# A minibinder against a Knr4/Smi1-like domain

The target was a Knr4/Smi1-like domain-containing protein from Acidobacteriota.

Target sequence: MNIRQLFSEPERHWSAKPGATPEQLSLLIASSRVSLPTEYLDLLRYSNGGEGPLALEPLWFALNSTSECVELFHSDNEVSTSFPGFVFFGTNGGLETMGFDTRTETPWRIVMLDPIAGPSSCVEIAPDISAFILRIGIER

Starting binder sequence: MESVEERARAVVRLAVRAMQRRTGARRVRVFPLLRPDGTLTIDLKDPDGRRQRYRVPLTGDDDDWRRYFDGPYRDFDIDDLRL

Predicted complex (target, then binder):
């Protein structure tokens, strides 16, 4: 997937950050307990963080930077111990978090959940990361 | 009757609003976590990367929480918040 070309489309509205360096991506990969999808790494290579509208409920997406994800992935982080079946990579700009549902086989669906309500609040927002990326920056 | 979850969300919003007032930021990164023992962990970052991390019991008064979150910006272990 060519993220740069996709996000050059005139209908996409994304507040980009500078892309992740190879060193930042290598640290993220080393910190992850799972093999991260190539499409997600390509997104971070394009924009290490950022935010914009989303063509899905919840209608907004804030991408975590590599350093934010490394912190969440740390084995001593309560997020890791409280949500072992999930790998979070963003938020809706509010109190809900988004990420991979790693409880099933790849390709992992993309879910949103309320960390206060816990894992049972999980709802699917896209069938995989590629479908999710296609919705980033699009207003509906 | 306010549930523990509703109480937790209210407390998180107070912490977020306090950081927004302190920094002028429109948005902050927040990760709230309600622990099984009923305490609430709130991890906040502003756009400049400044951090606040709280661990709070949910037994306080809203006015107590407003005063606490509006207090001096701290870089400390939130276990000091026990009331």
């Amino acid at each position: 997937m060519n993220i740069r070309q996709l996000f050059s489309e005139p209908e996409r509205h994304w507040s980009a950050k500078p892309g992740a360096t190879p060193e930042q991506l290598s640290l993220l990969i080393a910190s992850s307990r799972v093999s991260l999808p190539t499409e997600y790494l390509d997104l971070l290579r394009y924009s290490n963080g950022g935010e914009g509208p989303l063509a899905l409920e919840p209608l907004w997406f804030a991408l975590n930077s590599t350093s934010e994800c490394v912190e969440l992935f740390h084995s001593d982080n309560e997020v890791s111990t409280s949500f072992p079946g999930f790998v979070f990579f963003g938020t809706n700009g509010g109190l809900e978090t988004m990420g991979f549902d790693t409880r099933t086989e790849t390709p992992w669906r993309i879910v949103m959940l309320d960390p206060i309500a816990g894992p049972s609040s999980c709802v699917e927002i896209a069938p995989d990361i590629s479908a999710f990326i296609l919705r980033i920056g699009i207003e509906r | 009757m306010e549930s523990v979850e509703e109480r937790a969300r209210a407390v998180v919003r107070l912490a977020v609003r306090a950081m927004q007032r302190r920094t002028g930021a429109r948005r902050v990164r927040v990760f709230p976590l309600l622990r099984p023992d009923g305490t609430l962990t709130i991890d906040l970052k502003d756009p400049d990367g400044r951090r606040q991390r709280y661990r709070v019991p949910l037994t306080g008064d809203d006015d107590d929480w407003r005063r606490y979150f509006d207090g001096p910006y701290r870089d400390f272990d939130i276990d000091d918040l026990r009331l």

All structures and binding effects described here came from computer predictions, not from measurements.

## The first strand and the loop before it

The first variant carried R29I and P32E, and was predicted to bind far more weakly than the starting design. On the binder's first strand, Arg29 had formed a salt bridge with target Glu68 and a hydrogen bond to the backbone of target Leu63, while Pro32 had rested against target Ile116. Isoleucine can make neither polar link, and glutamate brings charge to a nonpolar contact. The variant had no reliable bound structure, so either replacement could have been responsible. The starting sequence remained the working design.

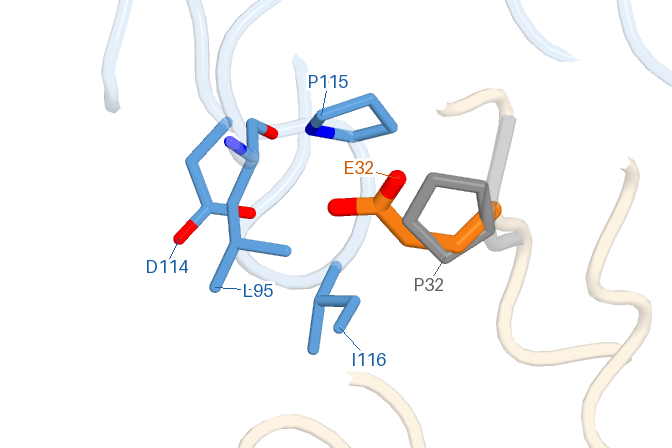
P32E beside target Leu95, Asp114, Pro115 and Ile116, with the old side chain gray, the new one orange and target residues blue, as in all close-ups. Here and below, any dashes link polar atoms that lie close in one sampled model; the text goes by what most predictions agree on, which may be fewer bonds.

With R27Y and P32Y, recognition of the target was expected to deteriorate sharply. Binder Arg27, in a loop, had paired with target Glu51 and lain against target Trp60. Tyrosine removed that charge pair, while at position 32 it may have been too bulky for the space beside target Ile116. No convincing complex emerged, and both replacements were dropped.

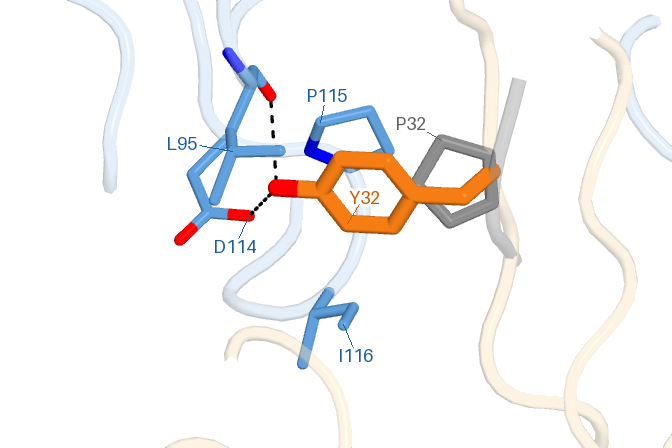
P32Y near target Leu95, Asp114, Pro115 and Ile116.

R27E with R53A likely left complex formation about unaffected. The new binder Glu27 gave up the arginine's contacts and placed a negative charge near target Glu51, which would ordinarily be unfavorable. Position 53, on the third strand, had no lasting contact as either residue. Tolerance of a charge reversal suggested that Arg27 contributed little, but with no gain the working design stayed unchanged.

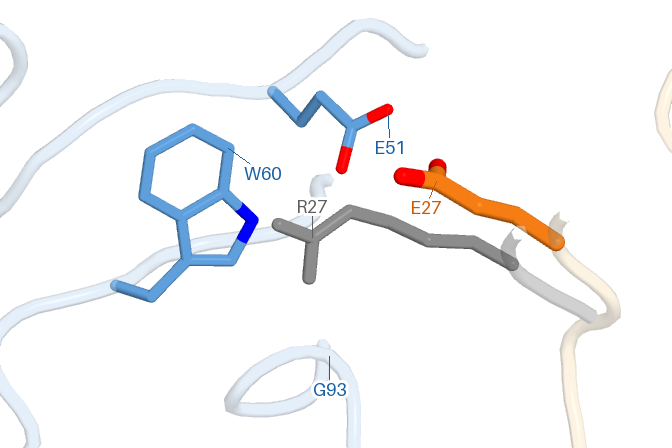
R27E with target Glu51, Trp60 and Gly93.

## The first helix and the strands

With E5V and R51Y, the binder likely ranked below the working design. Glu5, in the binder's first helix, had leaned on target Ile116 and Ala117, and Arg51, on its third strand, had formed a salt bridge with target Glu71. Valine is shorter than glutamate and less suited to a helix, and tyrosine cannot supply a positive charge. Either might explain the decline, but the placement on the target was too uncertain to tell. Neither was kept.

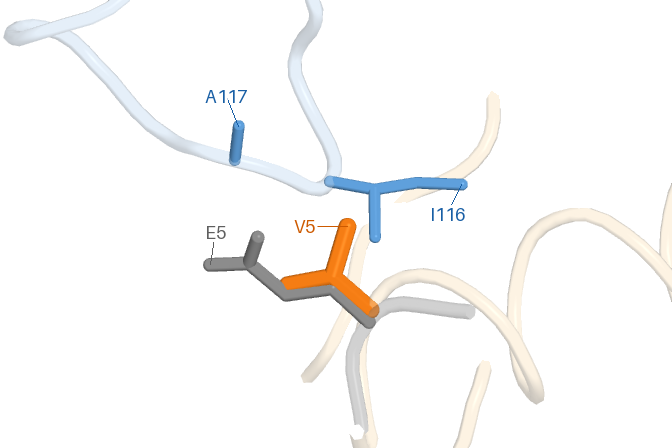
E5V next to target Ile116 and Ala117.

When P32W and L33E were applied, the modelled association weakened greatly. Binder Leu33 had nestled against target Glu78, Ser82 and Phe83, so a glutamate there would trade a hydrophobic contact for an acid beside another acid. Tryptophan again demanded much more room than binder Pro32 had occupied next to target Ile116. The pair yielded no trustworthy binding mode and was discarded.

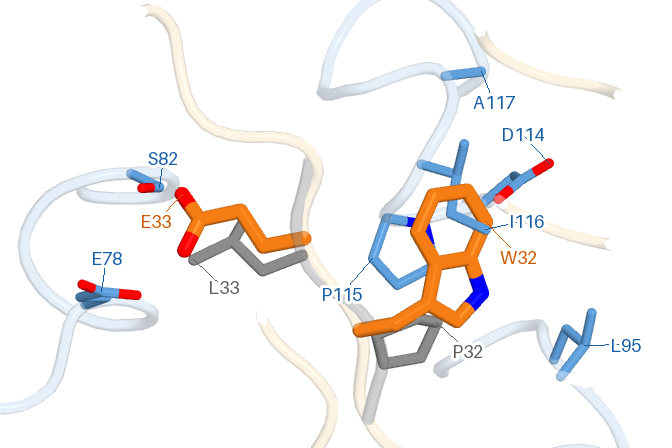
L33E and P32W, laid onto the earlier design's pose, with target Glu78, Ser82, Leu95 and Asp114 through Ala117.

The binder bearing R9E and V30M was predicted to engage the target far less tightly than the working design. Arg9, on the first helix, had lain across target Leu95 and Ile116 and formed a salt bridge with target Asp114, an acid that glutamate would probably repel. Binder Val30 had only grazed target Gly94 and Leu95, and the longer methionine may have fitted poorly there. With no dependable structure to separate these ideas, both were set aside.

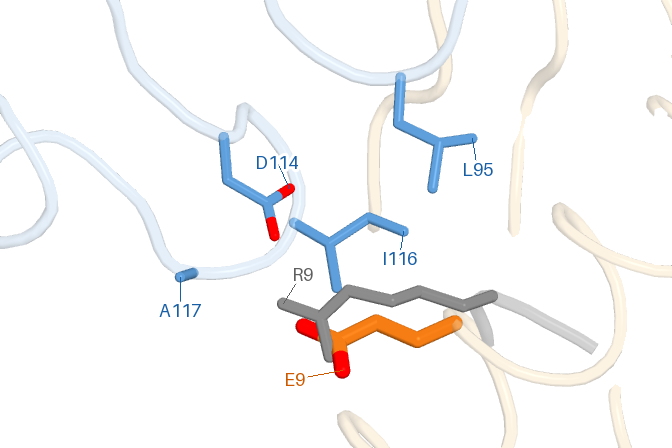
R9E among target Leu95, Asp114, Ile116 and Ala117.

The variant with V12I and L34F came out as a much weaker predicted binder. In the working design, helical Val12 touched target Leu95, and Leu34 on the first strand touched target Ile116. Both replacements preserved hydrophobic character but added volume, which hinted that at least one site had little room to spare. The complex could not be modelled with confidence, and the original residues stayed.

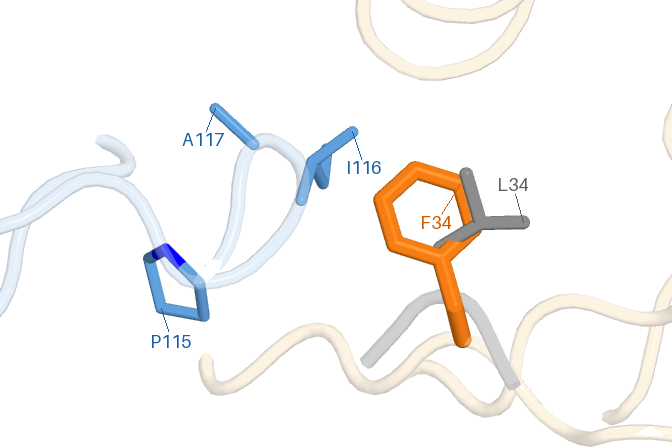
L34F, laid onto the earlier design's pose, beside target Pro115, Ile116 and Ala117.

With F31Y and P32L in place, recognition was expected to fall off steeply. Binder Phe31 had sat in a largely nonpolar pocket formed by target Val79, Phe88, Thr97 and Pro115, where tyrosine's hydroxyl might have lacked a hydrogen-bonding partner. Leucine, although nonpolar, was another enlargement of binder Pro32 beside target Ile116. No clear docking emerged and the variant was rejected, without showing which replacement mattered more.

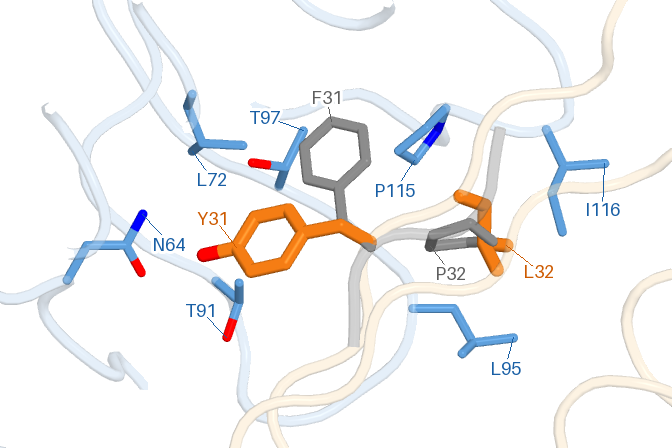
F31Y and P32L, laid onto the earlier design's pose, with target Asn64, Leu72, Thr91, Leu95, Thr97, Pro115 and Ile116.

## Around target Leu95, Ile116 and the nearby acids

R9H together with K45R likely favored complex formation. Binder His9 kept the contacts with target Leu95 and Ile116, and it pressed against target Asp114 with a hydrogen bond in place of the salt bridge. On the second strand, Arg45 retained the lysine's bridge to target Glu71 and also reached target Glu68. Elsewhere, binder Pro32 gained contact with target Pro115, while binder Arg55 lost its bridge to target Glu78.

Position 9 thus seemed not to need arginine's charge, provided it offered a partner for the aspartate, and the broad tip of Arg45 plausibly suited the neighboring glutamates. The credit could not be divided, and both replacements entered the working design.

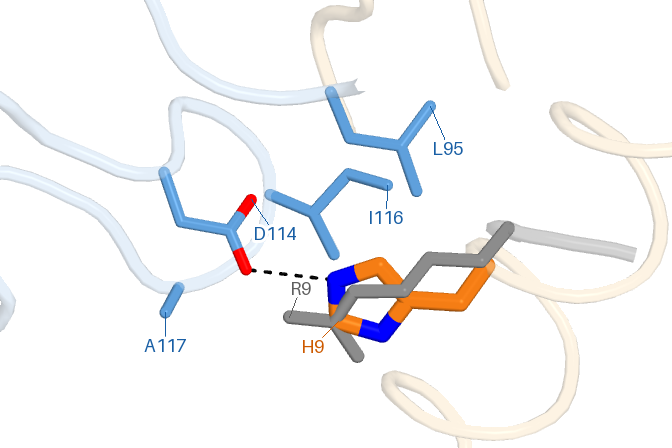
R9H with target Leu95, Asp114, Ile116 and Ala117.

With E5Q and R13K, the binder likely ranked alongside the updated working design. Binder Gln5 still touched target Ile116 but no longer Ala117, while Lys13, on the same helix, settled against target Leu95, which arginine had only brushed. These conservative replacements may have exchanged one small contact for another, and position 5 apparently did not require a negative charge. Neither was carried forward.

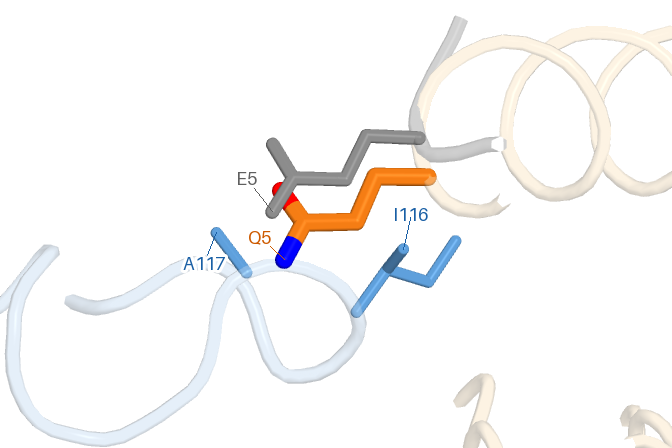
E5Q beside target Ile116 and Ala117.

When V30F and R82N were applied, predicted binding weakened. Binder Val30 by then rested on target Leu95, and phenylalanine extended that contact to target Gly94. Binder Arg29 also recovered its hydrogen bond to the backbone of target Leu63, but binder His9 no longer pressed against target Asp114. Position 82, in a binder loop, made no sustained contact either way. The larger ring may have disturbed the fit nearby, although the contacts did not clearly explain the decline. The pair was dropped.

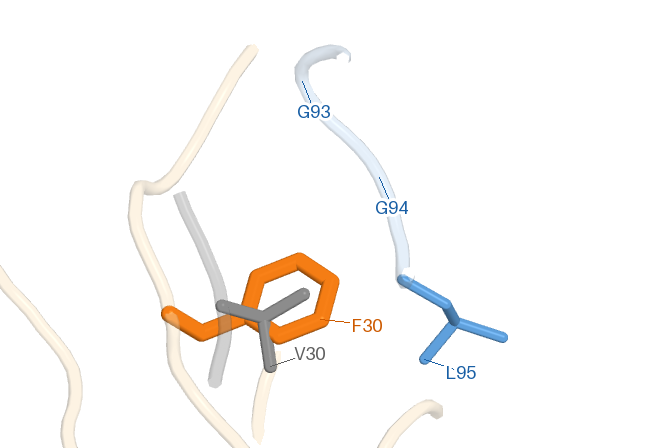
V30F against target Gly93, Gly94 and Leu95.

The binder bearing E5I and V28N was modelled as engaging the target much less tightly. Binder Glu5 had touched target Ile116 and Ala117, and isoleucine, like the valine tried earlier, branches close to the backbone and might have sat awkwardly in this helix. Val28, in the loop before the first strand, had scarcely reached target Gly93, so any harm from asparagine may have arisen within the binder itself. No credible complex was obtained, and the working design stood.

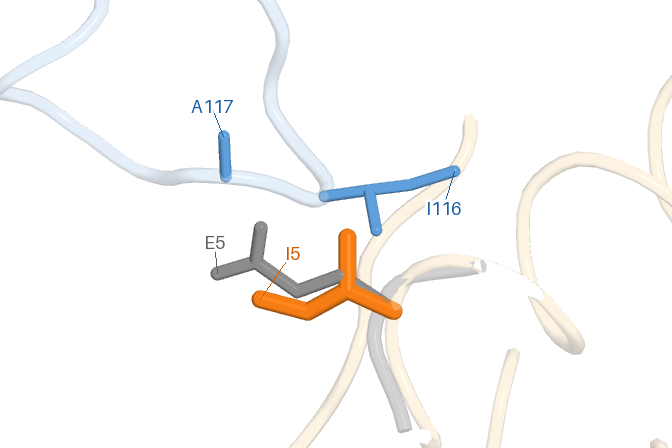
E5I near target Ile116 and Ala117.

## The binder's loops and the face around target Glu78

The R27T and R82H variant was predicted to bind about as well as the working design. Binder Arg27, which at this stage only lay against target Trp60, gave way to a threonine that touched and hydrogen-bonded to target Glu51. Binder position 82 remained without a regular partner, and binder Leu34 slipped off target Ile116. Position 27 again appeared permissive, but the variant was not adopted.

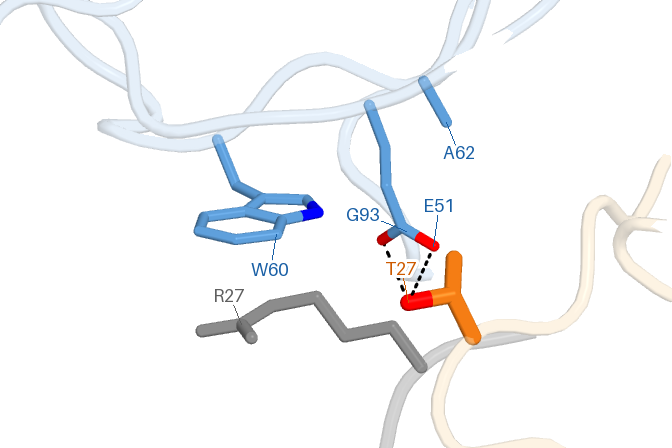
R27T with target Glu51, Trp60, Ala62 and Gly93.

With L33V and L83W, recognition was expected to deteriorate. Binder Leu33 had spanned target Glu78 and Phe83, whereas the shorter valine reached only Glu78. As in the V30F variant, binder Arg29 regained its bond to the backbone of target Leu63 and binder His9 lost its close fit against target Asp114. The binder's last residue had no stable contact as leucine or tryptophan, making the lost reach at position 33 a plausible, though unproven, cause. Both were discarded.

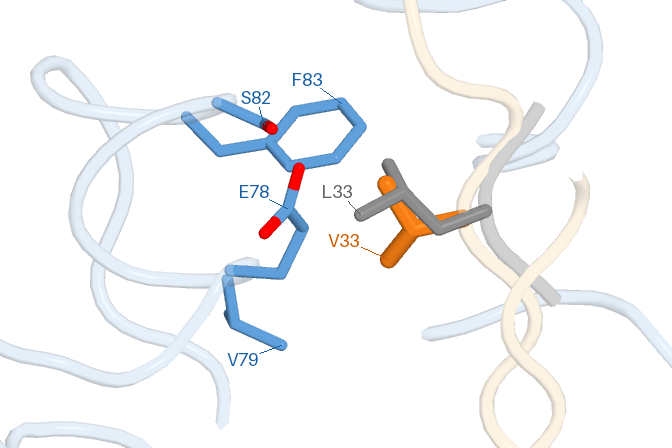
L33V facing target Glu78, Val79, Ser82 and Phe83.

R27I with L33N likely disfavored complex formation strongly. Binder Arg27 had touched target Trp60, and binder Leu33 had covered target Glu78 and Phe83, but the variant found no well-defined position on the target. Since position 27 had tolerated glutamate and threonine, suspicion fell more on the asparagine, a short, polar partner for an aromatic ring. The working design kept its arginine and leucine.

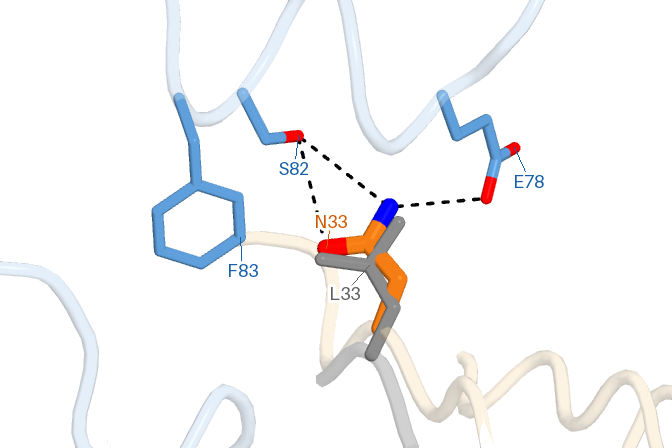
L33N near target Glu78, Ser82 and Phe83.

With V28I and F76G, the binder likely ranked above the working design. Both positions lay in binder loops: Ile28 only skimmed target Gly93, as valine had, and position 76 had no persistent contact before or after. Binder Leu34 even lost touch with target Ile116. The contacts therefore did not explain the gain, which may have come from the binder's own conformation. Both replacements were carried forward.

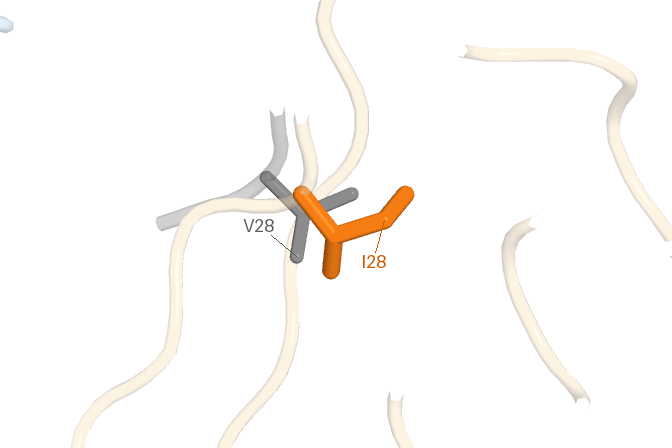
V28I, with no target residue close enough to be drawn.

## The first strand against the target's nonpolar surface

When F31L and R35L were applied, the modelled association strengthened. Binder Leu31 kept the contacts with target Val79 and Thr97, gave up target Phe88 and Pro115, and picked up target Leu72. Binder Leu35 still lay against target Glu78, though without the arginine's salt bridge. Between them, binder Leu33 gained target Val79 and binder Leu34 returned to target Ile116. The smaller side chains may have let the strand seat more snugly, but neither was tested alone. Both joined the working design.

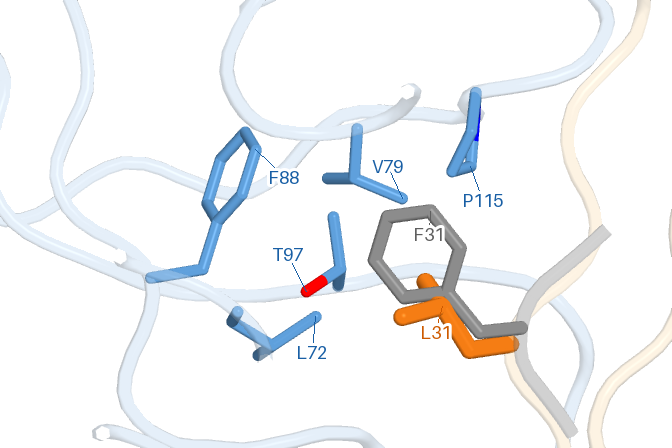
F31L among target Leu72, Val79, Phe88, Thr97 and Pro115.

The binder bearing P32A and L40V was predicted to engage the target about as tightly as the working design. Binder Ala32 held on to target Ile116 but lost Pro115, and Val40, on the second strand, no longer reached target Ile116 as leucine had. Binder Glu5 shifted from target Ile116 to Ala117. Tolerance of alanine suggested that small size mattered more at position 32 than the proline ring itself. The working design was left as it was.

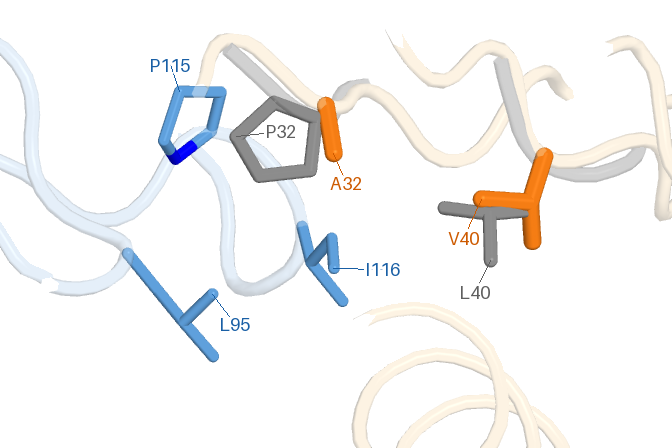
P32A and L40V with target Leu95, Pro115 and Ile116.

## The whole interface

The best design overall combined R9H, V28I, F31L, R35L, K45R and F76G. It was predicted to bind far better than the starting design, with a confidently modelled interface.

Final binder sequence: MESVEERAHAVVRLAVRAMQRRTGARRIRVLPLLLPDGTLTIDLRDPDGRRQRYRVPLTGDDDDWRRYFDGPYRDGDIDDLRL

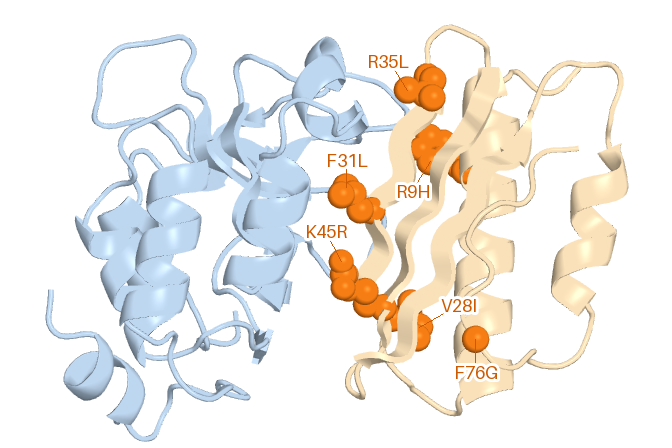
The final complex, with the target pale blue, the binder pale orange and side chains that differ from the start shown as orange spheres.

The predictions favored a binder whose first helix and first strand together enclosed target Leu95 and Ile116. Binder His9, Val12 and Val30 covered Leu95, while Glu5, Ala8, His9, Pro32, Leu34 and Leu40 gathered around Ile116. Position 32 appeared to need a small residue, proline or alanine, and position 9 a hydrogen-bond donor for target Asp114. Along the first strand, leucines were favored: at 31 against target Leu72, Val79 and Thr97, at 33 reaching target Val79 and Phe83, and at 35 over target Glu78.

The target's acidic residues were best matched by binder arginines, with Arg29 and Arg45 pairing with Glu68, Arg45 and Arg51 with Glu71, and Arg55, in the final model, with Glu78. Binder position 27 seemed much less demanding.

Because replacements always came in pairs, the cautions remained inferences. The predictions argued against large side chains at binder position 32, short or polar ones at 33, an acid at 9, valine or isoleucine at 5, and added bulk at 30, and more tentatively against enlarging 12 or 34, tyrosine at 31 or 51, and removing Arg29. Overall, they favored modestly sized nonpolar side chains at the center, bordered by hydrogen-bond donors and positive charges facing the target's acids.